# Designing a minibinder for a bacterial lipocalin-like protein

The target is a bacterial lipocalin-like domain-containing protein, possibly one domain of a longer chain. Its binding site spans several strands and the neighbouring loops and helices.

Target sequence: MTSLQITDSKGKKADVPYSGQVIFSQSGTLSVQAMDPDPAAKPTTYTANGYEAYFGPVAIDEEKSTFTITVESSLVRDLIGQELQRVFEVAGDQLVITPVDPKEGWRVTYERL

The starting binder, 82 residues long: GLSAAELARFNAIIAAAKAAIAEAKAEGEDLSDETNLKLQKGVMFISNFRDKYPEKLSDAQKAKLEKVLDELLGLVPPAPGR

Every structure and binding outcome here comes from computation, not experiment. Each design makes substitutions in the incumbent, the best binder so far.

## Leucine 73 to phenylalanine, arginine 82 to phenylalanine

Leu73, in the binder's third helix, touches target Lys103. Arg82, ending its tail, meets target Tyr18, Ala34 and Val108 and forms a salt bridge with Glu52. What if both become phenylalanine?

Prediction: Modelled affinity is higher, and this design becomes the incumbent. Phe73 adds target Glu104, while Phe82 trades the salt bridge for target Leu4, Trp106 and Tyr110. Extra nonpolar packing probably helps, though this comparison cannot separate the substitutions.

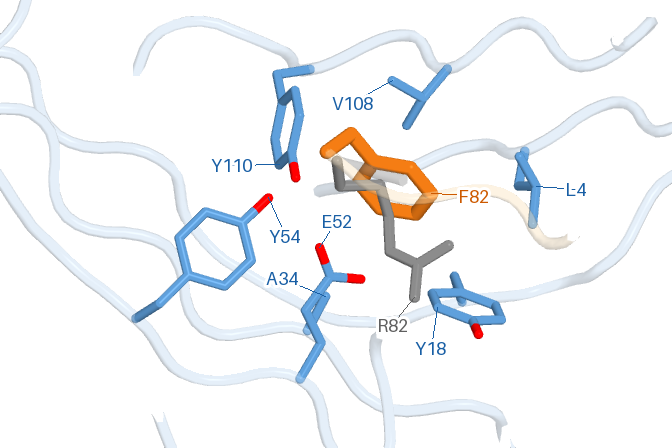
Arginine 82 (gray, old) to phenylalanine (orange, new), with target residues including Leu4, Tyr18 and Glu52 in blue. Only one of the repeated predictions is pictured each time, with dashes for its possible hydrogen bonds; only those that persist from model to model count as bonds in the text.

## Phenylalanine 73 to asparagine

Binder Phe73 rests against target Lys103 and Glu104. How does a small amide compare?

Prediction: It comes out behind in the model. Asn73 makes no lasting contact, suggesting that this position needs nonpolar bulk against the carbon stems of those charged side chains.

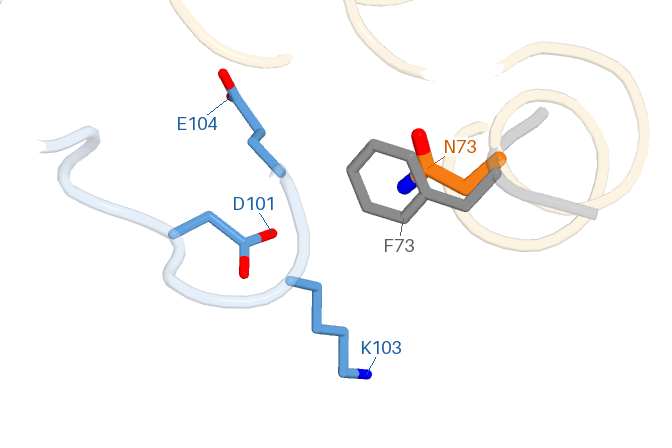
Phenylalanine 73 to asparagine, near target Asp101, Lys103 and Glu104.

## Alanine 79 to glutamine, proline 80 to leucine

In the binder's tail, Ala79 touches target Thr44 and Tyr46, and Pro80 touches target Leu4 and Trp106. What follows from enlarging both?

Prediction: Computed binding is reduced. Gln79 hydrogen-bonds to target Thr45 and Trp106 but leaves Thr44, and Leu80 exchanges target Trp106 for Tyr18. Losing proline's rigidity may matter, but either substitution could be responsible.

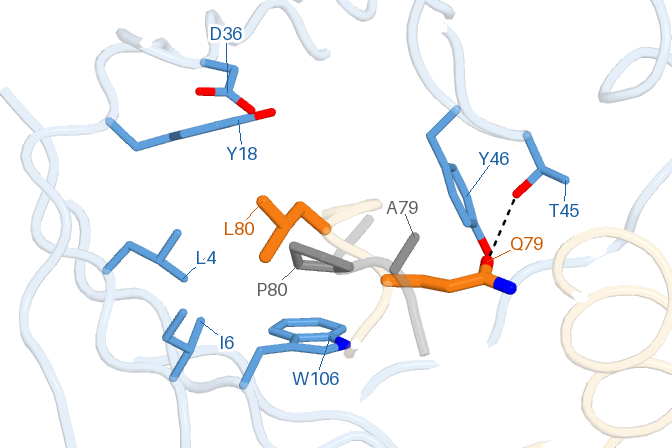
Alanine 79 to glutamine and proline 80 to leucine, near target Tyr18, Tyr46 and Trp106.

## Aspartate 51 to asparagine, alanine 79 to phenylalanine

Asp51, in the binder's second helix, grazes target Gln85 and Val100, while Ala79 meets target Thr44 and Tyr46. What do a neutral amide and a ring do here?

Prediction: The design comes out ahead in the model, and both substitutions are kept. Asn51 settles against both neighbours, and Phe79 adds target Thr45. Removing a charge beside valine and covering more of the target loop could each contribute.

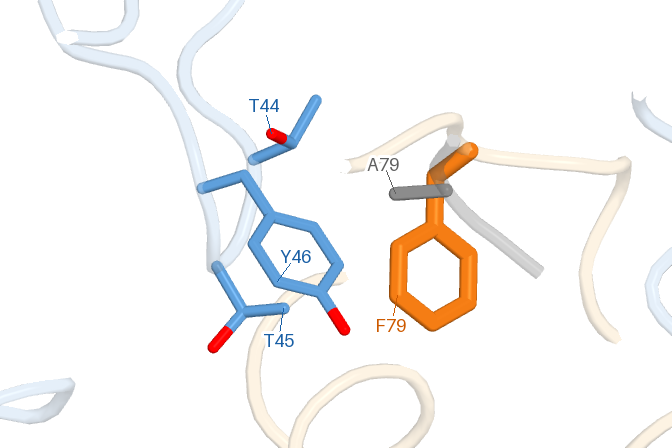
Alanine 79 to phenylalanine, beside target Thr44, Thr45 and Tyr46.

## Asparagine 48 to tyrosine

Asn48, in the binder's second helix, hydrogen-bonds to target Gln82. How does tyrosine fare?

Prediction: Expected affinity is much lower. Tyr48 lies against target Gln82 and Glu83 without that bond, and binder Ser47 loses its hydrogen bond to target Glu104. The ring seems to disturb a closely fitted polar patch.

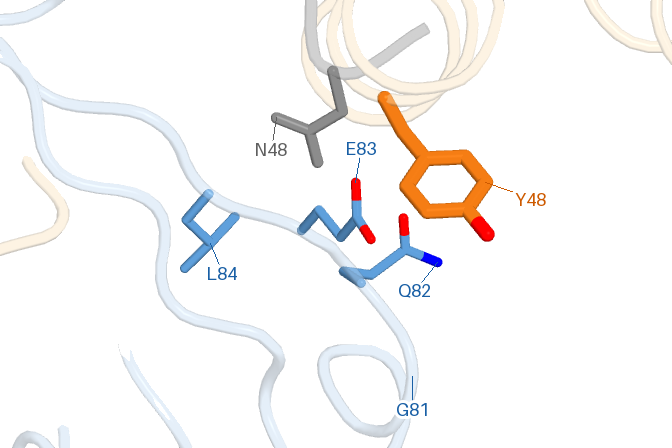
Asparagine 48 to tyrosine, with target Gln82, Glu83 and Leu84.

## Phenylalanine 73 to leucine

Binder Phe73 now contacts target Asp101, Lys103 and Glu104. What if leucine returns?

Prediction: Modelled binding is essentially unchanged, and the incumbent stays. Leu73 still covers target Lys103 and Glu104, so the ring appears dispensable. This hints that position 82 drove the first design's gain.

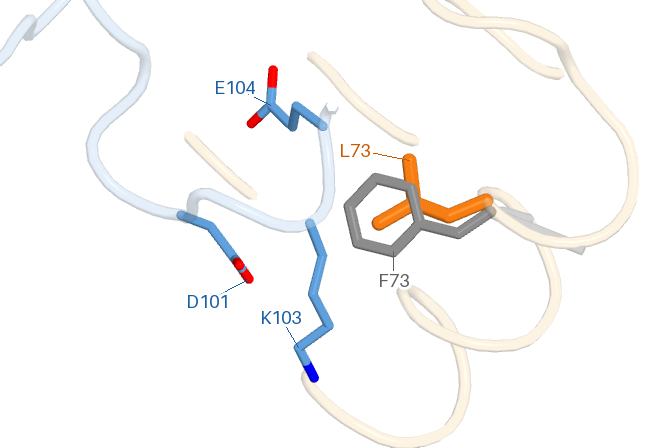
Phenylalanine 73 to leucine, near target Asp101, Lys103 and Glu104.

## Glutamine 40 to phenylalanine

From the binder's second helix, Gln40 lies on target Thr44 and Thr45 and hydrogen-bonds to the latter's backbone. What happens with an aromatic ring instead?

Prediction: The design is far less likely to bind, by the model, which cannot place it reliably on the target. Phenylalanine's side chain cannot supply the hydrogen bond, which may be an important anchor.

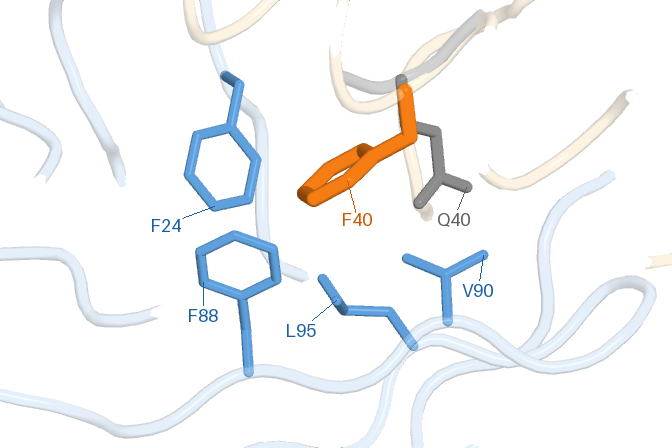
Glutamine 40 to phenylalanine, with the old binder overlaid on the new pose near target Phe24, Phe88, Val90 and Leu95.

## Phenylalanine 45 to aspartate

Phe45, also in the binder's second helix, leans on target Gln82. What does a short acidic side chain change?

Prediction: Computed binding is improved, and Asp45 joins the incumbent. It only brushes target Gln82, which binder Met44 now reaches, while binder Lys41 loses its salt bridge to target Asp78. These contacts do not clearly explain the gain.

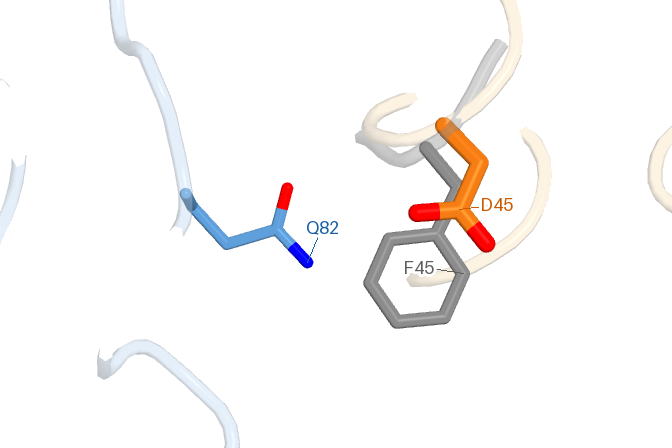
Phenylalanine 45 to aspartate, beside target Gln82.

## Methionine 44 to valine, phenylalanine 79 to valine

Met44, in the binder's second helix, spans target Thr45, Tyr46, Leu79 and Gln82. Binder Phe79 covers target Thr44 and Tyr46. How does valine serve at both positions?

Prediction: Modelled affinity is lower. Val44 no longer reaches target Leu79 or Gln82, and Val79 gives up target Thr44. Shorter reach is a plausible cause, though neither substitution is tested alone.

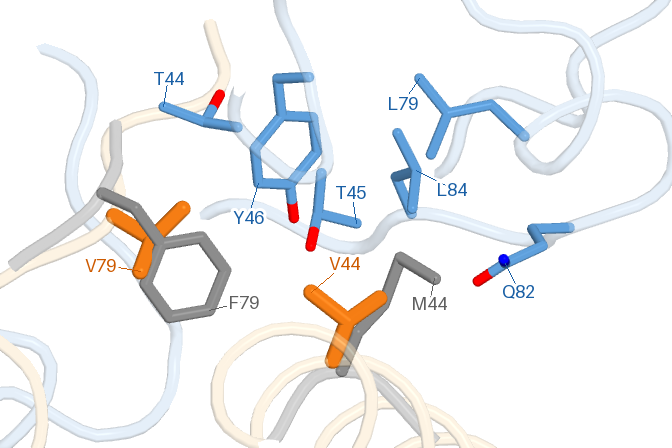
Methionine 44 to valine and phenylalanine 79 to valine, around target Thr44, Tyr46, Leu79 and Gln82.

## Phenylalanine 73 to leucine, alongside Asp45

Binder Phe73 still touches target Asp101, Lys103 and Glu104. How does leucine compare in the present incumbent?

Prediction: The two come out about level in the model, so Phe73 remains. Leu73 holds target Lys103 and Glu104, again suggesting that either hydrophobic side chain suffices.

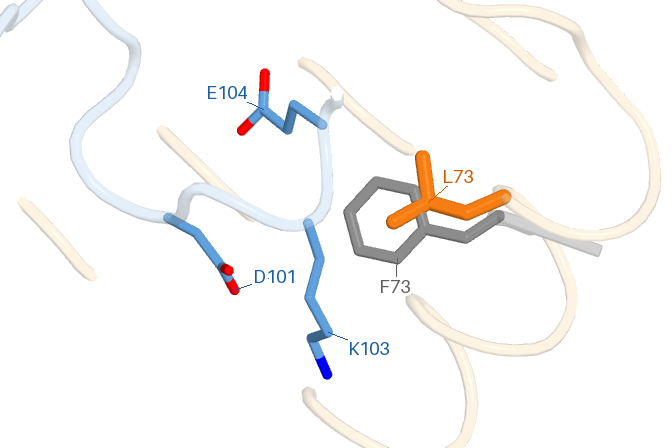
Phenylalanine 73 to leucine, with target Asp101, Lys103 and Glu104.

## Phenylalanine 73 to arginine

Binder Phe73 sits among charged target residues: Asp101, Lys103 and Glu104. What does a positive charge do there?

Prediction: Expected binding is reduced. Arg73 forms a salt bridge with target Asp101 and keeps Lys103, but loses Glu104. The ion pair probably fails to repay the lost packing, especially beside a positive lysine.

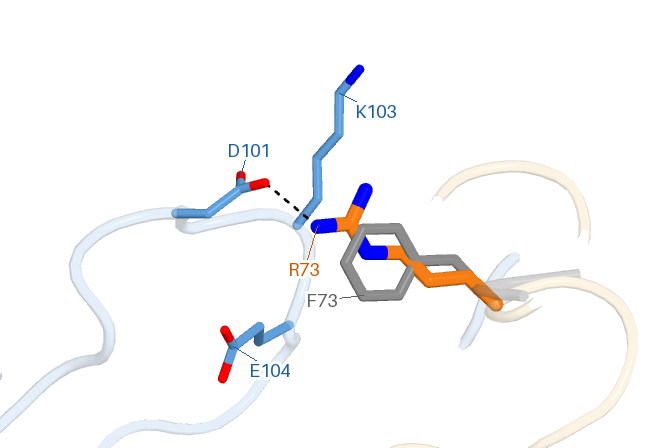
Phenylalanine 73 to arginine, among target Asp101, Lys103 and Glu104.

## Arginine 50 to glutamate, glycine 81 to proline

Arg50, in the binder's second helix, pairs with target Asp101, and the backbone of tail residue Gly81 hydrogen-bonds to target Arg86. What comes of reversing the charge and stiffening the tail?

Prediction: By the model, this design is less likely to bind. Glu50 has no stable partner, and Pro81 meets target Tyr46 and Trp106 in place of the hydrogen bond. Charge repulsion, a constrained backbone or both could be responsible.

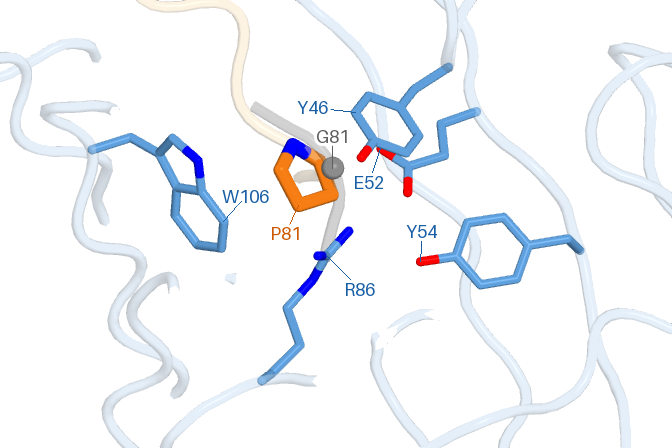
Glycine 81 to proline, near target Tyr46, Arg86 and Trp106.

## Proline 80 to phenylalanine

Binder Pro80 lies against target Leu4, Ile6 and Trp106. How does a larger hydrophobic ring fare?

Prediction: It comes out behind in the calculation. Phe80 swaps target Leu4 for Tyr18, while binder Leu37, Val43 and Ser47 each lose a contact. Proline may shape the tail so that the second helix can also sit well.

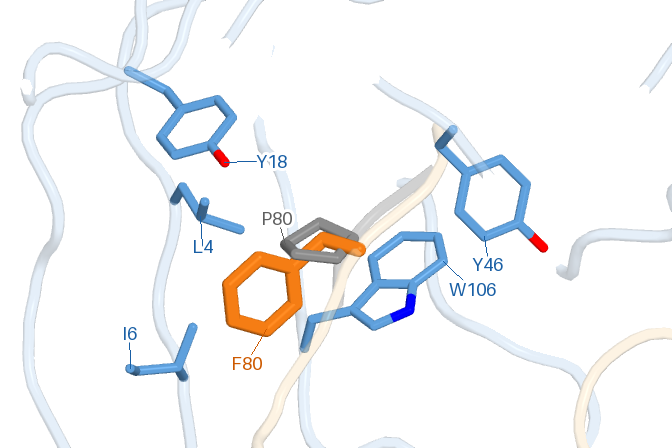
Proline 80 to phenylalanine, among target Leu4, Ile6, Tyr18 and Trp106.

## Asparagine 51 to glutamine

Binder Asn51 contacts target Gln85 and Val100. What if its side chain grows by one carbon?

Prediction: Computed affinity is lower. Gln51 keeps target Val100 but loses Gln85, so the shorter amide seems to fit the spacing better.

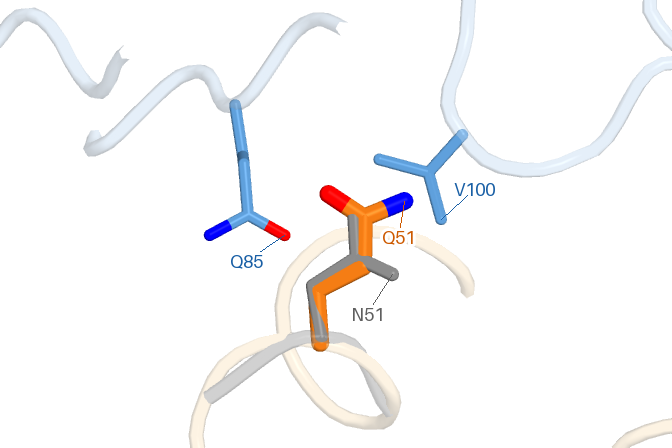
Asparagine 51 to glutamine, beside target Gln85 and Val100.

## Phenylalanine 79 to leucine

Binder Phe79 rests on target Thr44 and Tyr46. How does a branched hydrophobic side chain compare?

Prediction: Modelled binding is sharply reduced. The new leucine keeps both partners and adds a backbone hydrogen bond to target Trp106, yet binder Leu37, Val43 and Pro80 lose contacts. A flat ring may suit target Tyr46 better, though the contacts hardly explain so large a drop.

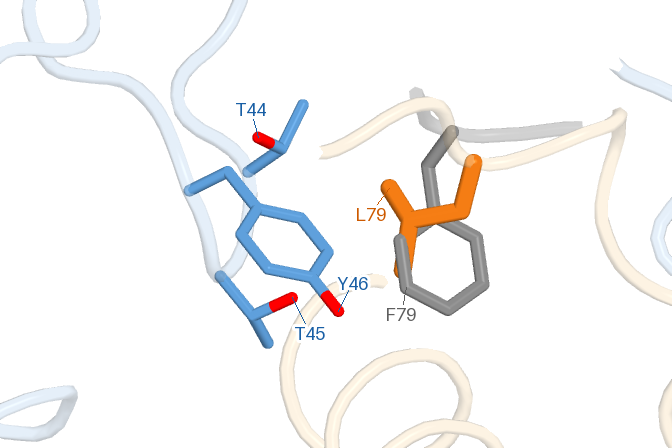
Phenylalanine 79 to leucine, against target Thr44, Thr45 and Tyr46.

## Phenylalanine 82 to lysine

Binder Phe82 touches target residues including Leu4, Tyr18, Glu52, Trp106 and Val108, and its backbone hydrogen-bonds to Glu52 and Tyr54. What happens with lysine?

Prediction: Expected affinity is lower. Lys82 retains only the backbone bond to target Glu52. Its charged tip is probably a poor match for these largely nonpolar surroundings.

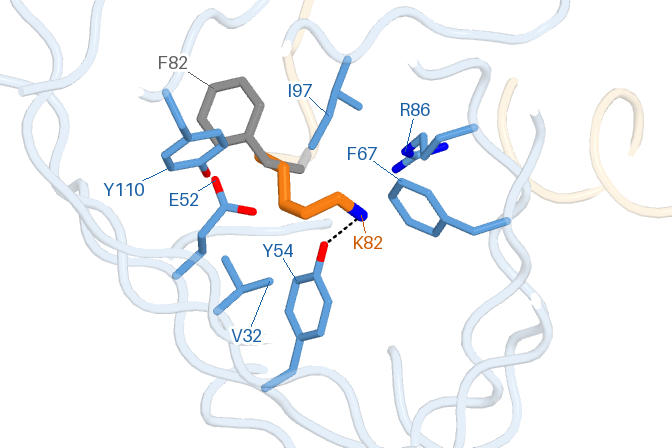
Phenylalanine 82 to lysine, near target Glu52, Tyr54 and Arg86.

## Aspartate 33 to asparagine, leucine 37 to aspartate

Early in the binder's second helix, Asp33 skims target Lys42 and Pro43, while Leu37 sits on target Pro43 and Thr44. What if the negative charge moves from position 33 to 37?

Prediction: The design comes out far behind in the model. Asn33 only grazes target Lys42, and Asp37 scarcely reaches target Thr45. Losing leucine's cover over this loop may be the cause, but the two effects cannot be separated.

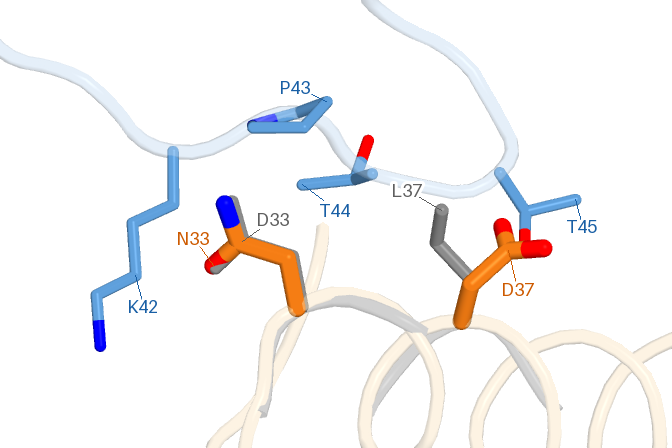
Aspartate 33 to asparagine and leucine 37 to aspartate, along target Lys42 to Thr45.

## Phenylalanine 82 to methionine

Binder Phe82 occupies the patch around target Leu4, Tyr18, Ala34, Trp106 and Val108. What does a flexible, unbranched nonpolar side chain do?

Prediction: Computed affinity is higher, making this the incumbent. Met82 reaches a different hydrophobic cluster, target Leu30, Val32, Tyr54, Phe67 and Ile97, while its backbone hydrogen-bonds to target Glu52, Tyr54 and Tyr110. Flexibility probably lets it enter space that the ring cannot.

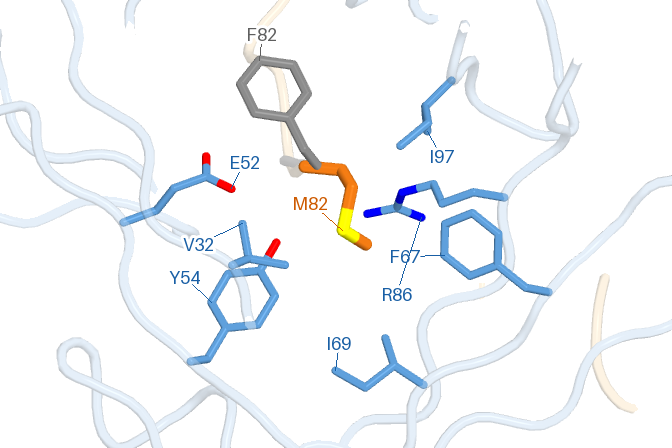
Phenylalanine 82 to methionine, among target Val32, Tyr54, Phe67 and Ile97.

## What this target wants from a binder

The best design carries Asp45, Asn51, Phe73, Phe79 and Met82, and its predicted affinity is far higher than the starting binder's.

Final sequence: GLSAAELARFNAIIAAAKAAIAEAKAEGEDLSDETNLKLQKGVMDISNFRNKYPEKLSDAQKAKLEKVLDELFGLVPPFPGM

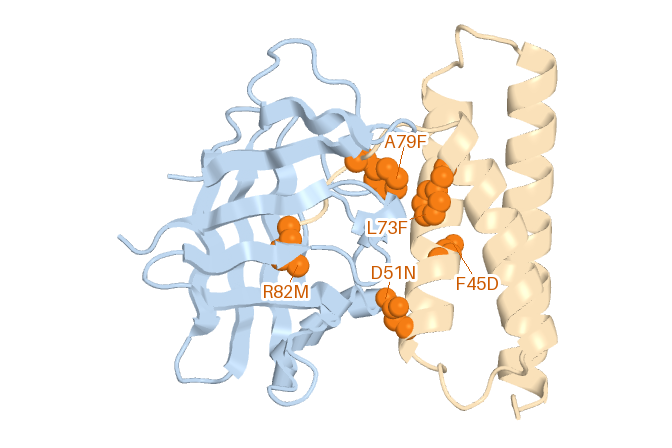
The final complex, with the target pale blue, the binder pale orange and side chains that differ from the start as orange spheres.

The predictions favor an interface carried by the binder's second helix and tail. In the helix, they favor Gln40 and Asn48 for hydrogen bonds and a short amide at 51. Paired substitutions suggest keeping nonpolar Leu37 and Met44 over the target loop, and Arg50 opposite target Asp101. Aspartate does better than phenylalanine at 45.

In the tail, the model prefers an aromatic ring at 79, proline at 80, probably glycine at 81, and a hydrophobic residue at 82, with methionine the best of those tried. In the third helix, position 73 accepts leucine or phenylalanine.

The predictions argue against rings at 40 and 48, leucine at 79, lysine at 82, polar or charged residues at 73 and, less certainly, an acid at 37.